# Substitutions in a minibinder against a Streptomyces DUF317 protein

The starting design is a 68-residue minibinder with two helices, and it has no reliably defined resting place on its target, a DUF317 domain-containing protein from Streptomyces. All structures and binding effects described here come from computation, and none has been measured at the bench.

Target sequence: MSTTPGPHAPSPTGAPGGREWLTDCHCAEPVLHLLTEEGWSIVTDGGTNIHCTSPDGAVYVGFLPETVEAALYDTLWLVSVEDPHTGARWTQKFTAGTPAQAVAGFVAALIATPTRACPVCR

Starting binder sequence: SEDERELRRLRRELRRRREEIERKIAAAGGDKEAVEADVEEFAEYANRKRRRIAIVQRRVEKARAQQQ

Each mutant is made from the best design so far, called the incumbent, and is compared with it. Substitutions always refer to the binder.

Mutant 1. A43E+E61I ranks worse than the starting design. On the second helix, a small alanine becomes an acid and a glutamate becomes a branched hydrophobic residue. Neither design can be placed on the target with confidence, so contacts cannot explain the result, and the effects of the two substitutions cannot be separated.

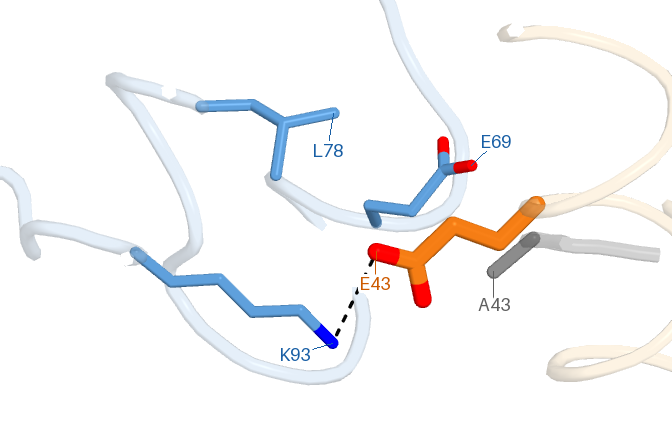
A43E with target E69, L78 and K93; in the close-ups, the old side chain is gray, the new one orange and the target residues blue. Only one of the repeated predictions is pictured each time, with dashes for its possible hydrogen bonds; the text follows the consensus of the predictions, so the two can differ.

Mutant 2. With F42V, predicted binding is weaker. Valine keeps this second-helix position hydrophobic but offers much less surface than the phenylalanine ring. The binder's placement is still uncertain, so no particular lost contact can be blamed.

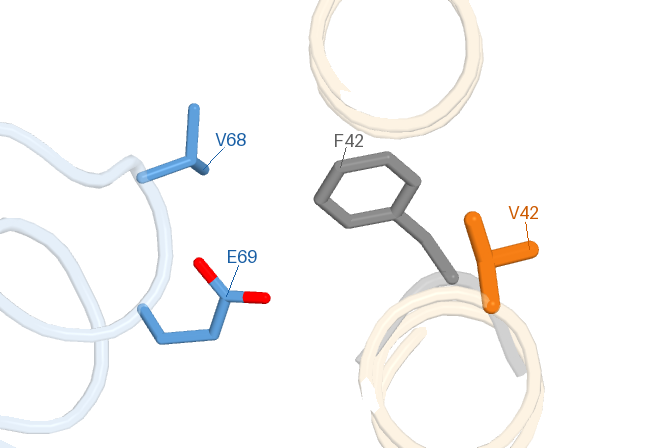
F42V with target V68 and E69.

Mutant 3. F42K+A54S ranks worse. Both substitutions make the second helix more polar, one exchanging an aromatic ring for a flexible, positively charged chain and the other adding a hydroxyl. There is no dependable complex in which to judge either.

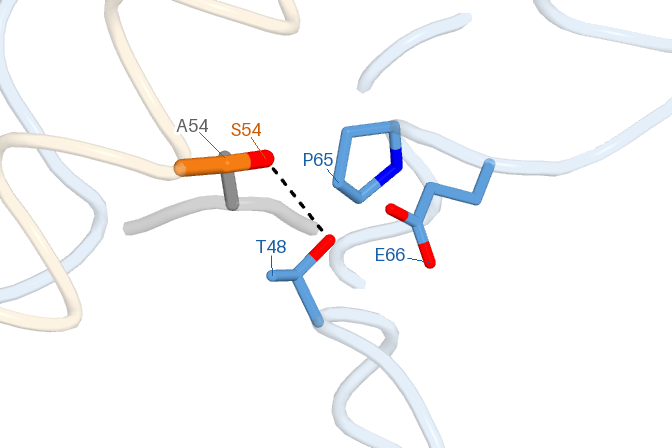
A54S with target T48, P65 and E66, the old binder overlaid on the new pose.

Mutant 4. R50M weakens predicted binding. Methionine preserves a long side chain on the second helix while giving up arginine's charge and hydrogen-bond donors. With neither design settled on the target, the structures do not show whether those groups are missed.

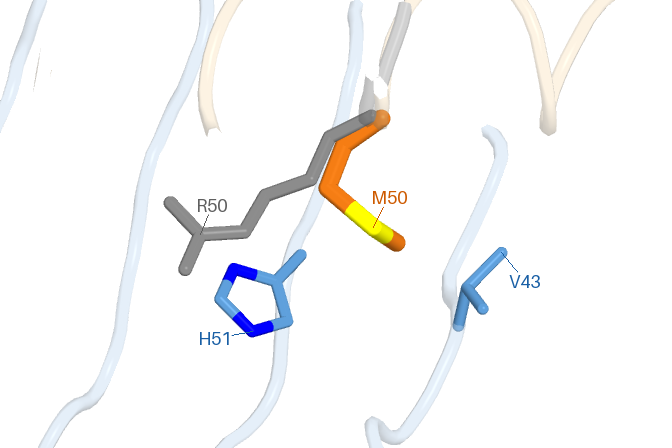
R50M with target V43 and H51, the old binder overlaid on the new pose.

Mutant 5. A54Y ranks worse. A methyl group on the second helix becomes a large aromatic ring, which needs considerably more room. The binder still finds no clear site, leaving the cause open.

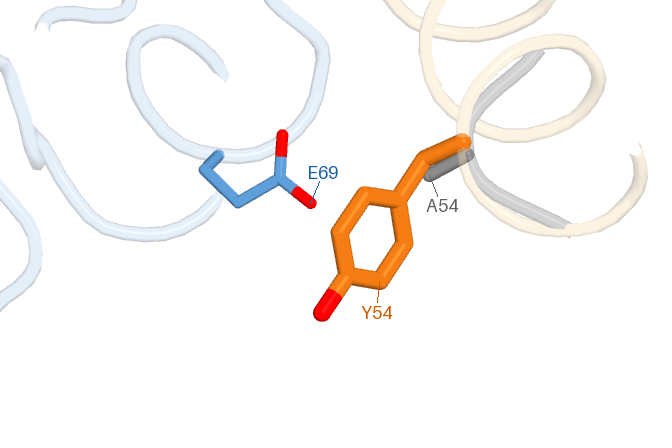
A54Y with target E69, the old binder overlaid on the new pose.

Mutant 6. For Q57Y, the prediction is weaker binding. Tyrosine can form hydrogen bonds, as glutamine can, but it is bulkier and stiffer. Neither residue has trustworthy contacts to compare at this point.

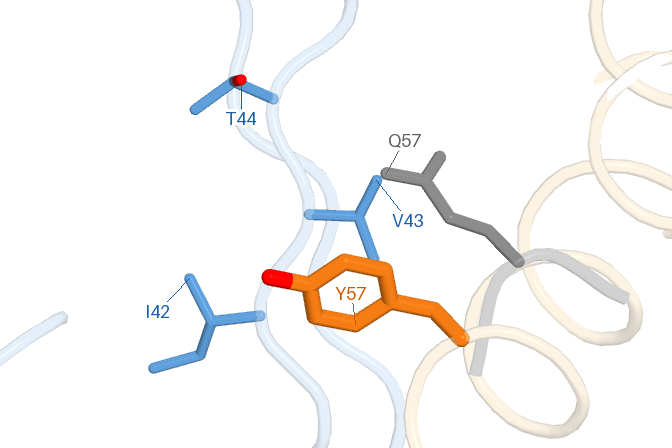
Q57Y with target I42, V43 and T44.

Mutant 7. A46L ranks worse. Leucine adds hydrophobic surface to the second helix, which generally helps only if there is a matching surface to bury it against. No definite arrangement emerges, and the starting design remains the incumbent.

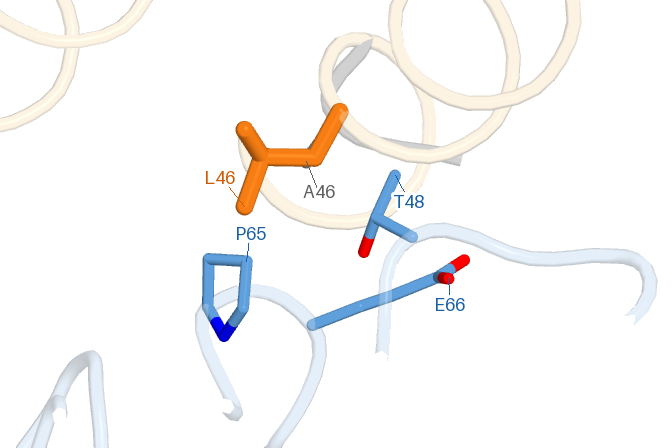
A46L with target T48, P65 and E66, the old binder overlaid on the new pose.

Mutant 8. With E36H+R58S, the modelled interface improves greatly. The binder now takes up a defined position, its second helix lying along the target. Binder S58 hydrogen-bonds to S41 on a target strand, while binder H36, toward the other end of the helix, grazes Y73 on a target helix. A short hydroxyl side chain may fit where a long arginine does not, and removing the acid at position 36 may also help, but neither substitution is tested alone. Both are carried forward in the new incumbent.

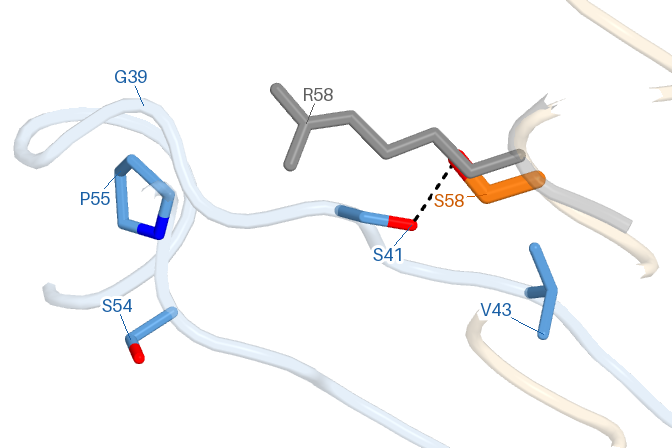
R58S with target G39, S41, V43, S54 and P55.

Mutant 9. K32L makes predicted binding stronger. The lysine, early in the second helix, rests against target L72 and hydrogen-bonds to its backbone. Leucine gives up that bond but keeps the packing, and E22 on the binder's first helix gains contact with target V68. A plausible reading is that this nonpolar patch gains more from a nonpolar partner than from a hydrogen bond for which water can compete. L32 joins H36 and S58 in the incumbent.

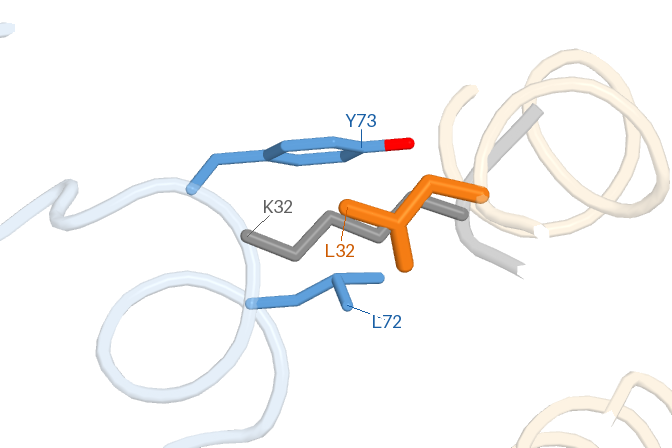
K32L with target L72 and Y73.

Mutant 10. Under N47I, the modelled interface deteriorates sharply. Both asparagine and isoleucine lie against target L78 from the middle of the second helix, so the local contact looks unchanged. The losses appear on either side, where binder F42 no longer packs against target V68 and binder A54 loses target H51. The branched isoleucine may shift how the whole helix sits. A hydrophobic neighbour on the target does not necessarily call for a hydrophobic residue on the binder.

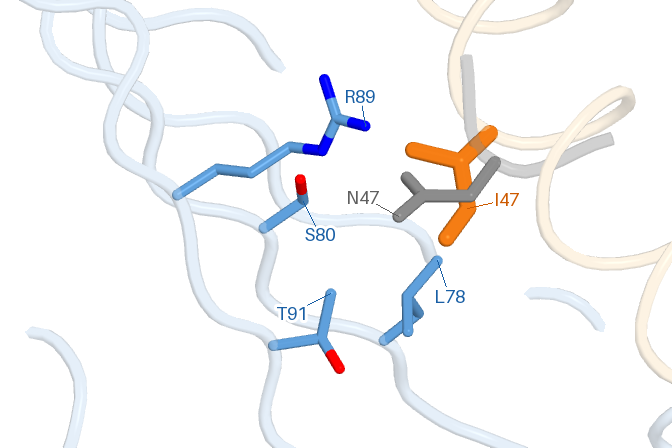
N47I with target L78, S80, R89 and T91.

Mutant 11. F42H ranks far worse. Phenylalanine presses against V68 and E69 on a target helix, whereas histidine only brushes them. The smaller, more polar ring probably covers this surface less well. That fits the earlier results with valine and lysine here, although those mutants lack reliable structures and the lysine comes with a second substitution.

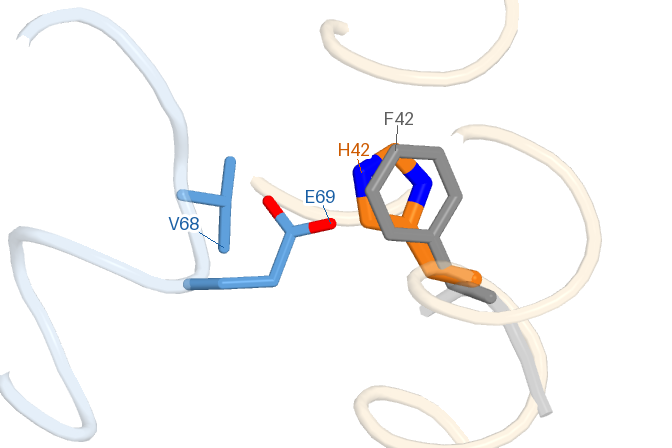
F42H with target V68 and E69.

Mutant 12. E61L gives much weaker predicted binding. The glutamate, late in the second helix, makes only glancing contact with target V43. Leucine might seem a better companion for a valine, yet the mutant loses its defined placement altogether. So slight a contact does not explain so large an effect.

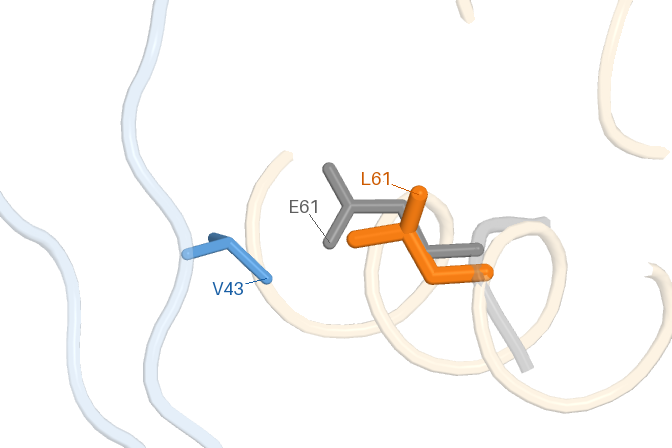
E61L with target V43, the mutant overlaid on the incumbent's pose.

Mutant 13. Q57N ranks far worse. Glutamine lies against target V43 and hydrogen-bonds to the backbone of target T44, both on a strand. With asparagine, the binder's position becomes uncertain. The amide is the same but the side chain is one methylene shorter, which suggests that reach matters: a backbone partner in a strand has little freedom to move closer.

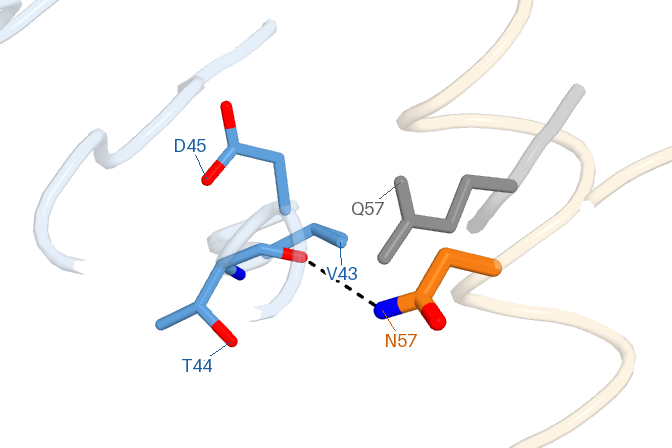
Q57N with target V43, T44 and D45.

Mutant 14. With R50E+R51E, predicted binding is far weaker. In the incumbent, R50 forms a salt bridge with target E69 and lies against target H51, L64 and T67. Binder R51 hydrogen-bonds to the target backbone at G57, A58 and S80 and leans on target Y60. The mutant has no dependable placement. Glutamate cannot donate those hydrogen bonds, and at position 50 it would face another acid, so either charge reversal could be responsible.

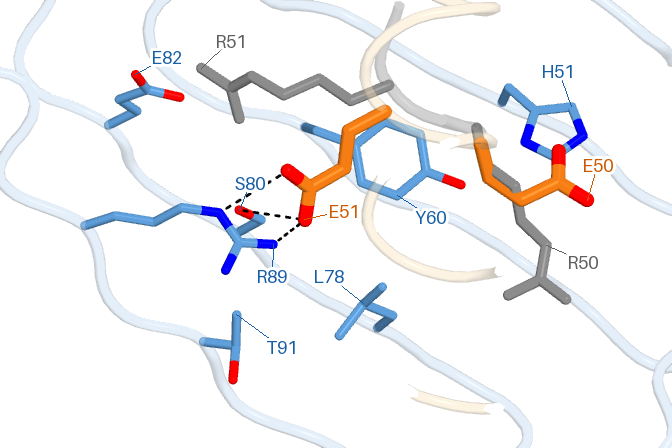
R50E+R51E with target H51, Y60, L78, S80, E82, R89 and T91.

Mutant 15. R51W improves the modelled interface by a wide margin. Arginine's backbone hydrogen bonds give way to broad packing of the indole ring across target A58, V59, Y60, S80, V81 and E82, most of them strand residues. Binder N47 also gains a hydrogen bond to target S80. A large, flat, rigid ring probably covers this surface better than a flexible chain, and it does so without burying a charge. Even a residue with good hydrogen bonds can therefore be worth replacing. W51 is carried forward with L32, H36 and S58.

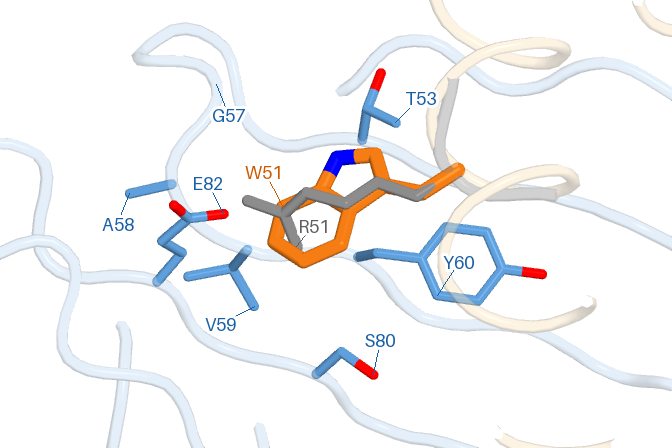
R51W with target T53, G57, A58, V59, Y60, S80 and E82.

Mutant 16. R50A+Q57M ranks far worse. Alanine removes the arginine that pairs with target E69 and rests on target H51 and T67. Methionine could still lie against target V43, but it lacks the amide with which glutamine bonds to the backbone of target T44. The binder no longer settles in a clear position, even with W51 present. Either loss could account for this.

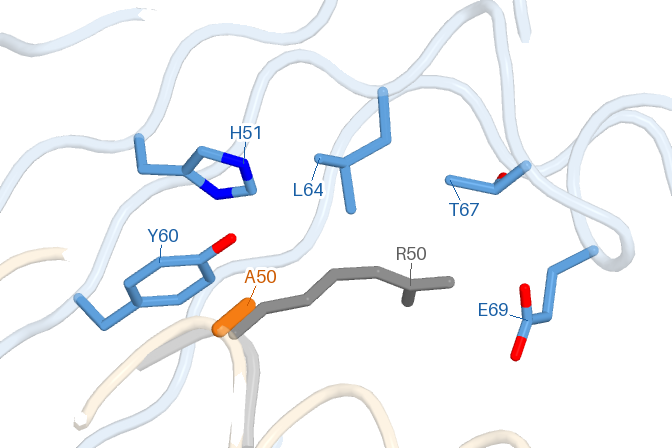
R50A with target H51, Y60, L64, T67 and E69.

Mutant 17. After L32F+E61V, the modelled interface deteriorates severely. Phenylalanine meets target L72 just as leucine does, gaining no new partner for its extra bulk. Valine at position 61 loses the glutamate's faint contact with target V43 and finds nothing lasting in its place. These small differences do not explain the drop. The result for E61L casts suspicion on E61V, but a cost from L32F cannot be excluded.

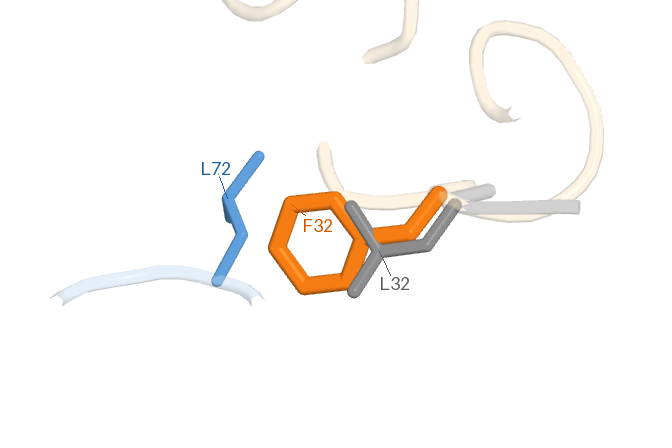
L32F with target L72.

Mutant 18. I25V+A46K leaves predicted binding much weaker. Binder I25 reaches from the first helix to target L72, and binder A46 just skims target E69. The mutant cannot be placed reliably. Valine may be too short to maintain the packing, or lysine may be too large for its site despite the nearby acid. Crowding would also fit the result for A46L, though this pair cannot establish it.

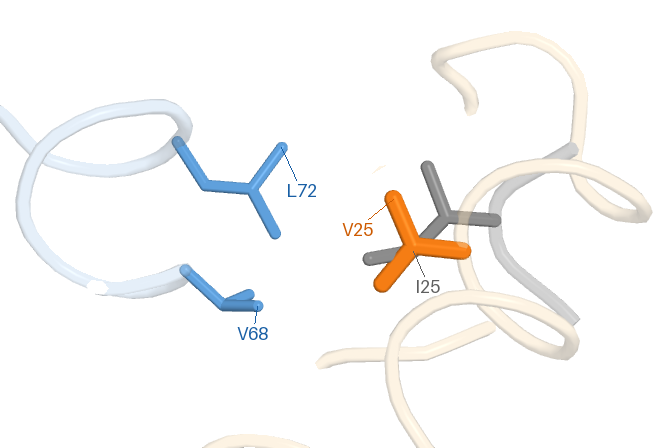
I25V with target V68 and L72.

Mutant 19. V39T ranks about level with the incumbent. Threonine has nearly the shape of valine and keeps its packing against target L72 and Y73. It adds a hydrogen bond to that tyrosine, and binder F42 picks up contact with target E69. These gains may be offset by the cost of taking a hydroxyl out of water. The incumbent keeps V39.

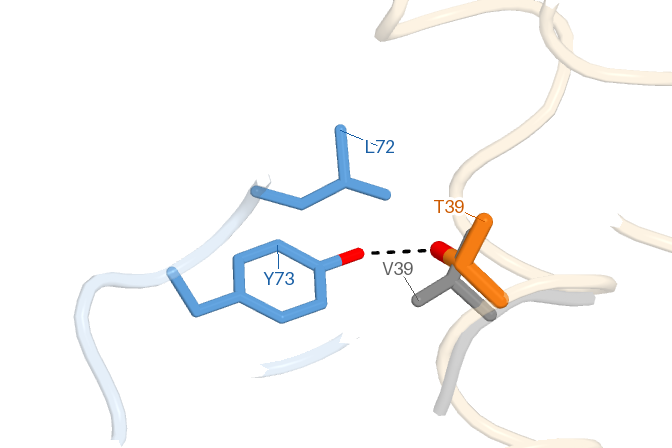
V39T with target L72 and Y73.

The best design overall is mutant 15, which carries K32L+E36H+R51W+R58S. It ranks far better than the start, and its interface is predicted with confidence.

Final binder sequence: SEDERELRRLRRELRRRREEIERKIAAAGGDLEAVHADVEEFAEYANRKRWRIAIVQSRVEKARAQQQ

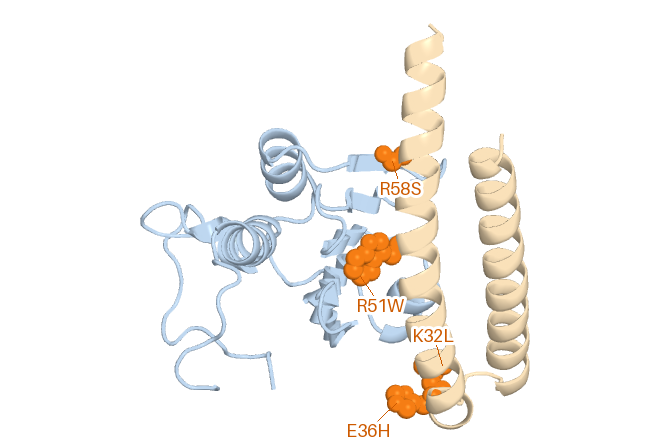
The whole final complex, with the target pale blue, the binder pale orange and the side chains that differ from the start shown as orange spheres.

Against this target, the predictions favor a long binder helix that spans both a strand surface and a helical patch. On the strands, they favor a broad aromatic residue at binder position 51, where tryptophan covers the area around target Y60 and S80. Nearby they favor polar side chains of suitable length: binder N47 meets target L78 and S80, and binder Q57 reaches the backbone of target T44. Binder S58 and H36 hydrogen-bond to target S41 and Y73, respectively, in the final model, although their benefit is shown only as a pair.

At the helical patch, the preference is mainly for nonpolar packing, with binder I25, L32 and V39 around target L72 and binder F42 on target V68. Threonine is tolerated at position 39. Complementary charges complete the modelled interface, with binder R50 pairing with target E69. Binder E40 and E44 likewise pair with target K93 and R89, though no mutant tests them.

The predictions disfavor shortening Q57, trading F42 for a smaller or more polar residue, and putting isoleucine in place of N47. Every mutant that removes the positive charge at binder position 50, enlarges binder A43, A46 or A54, or makes binder E61 hydrophobic also ranks worse, although many of these carry a second substitution or lack a reliable structure. Added hydrophobic surface is favored where the target offers a matching surface, as it does for binder L32 and W51, and where the surrounding polar contacts stay intact.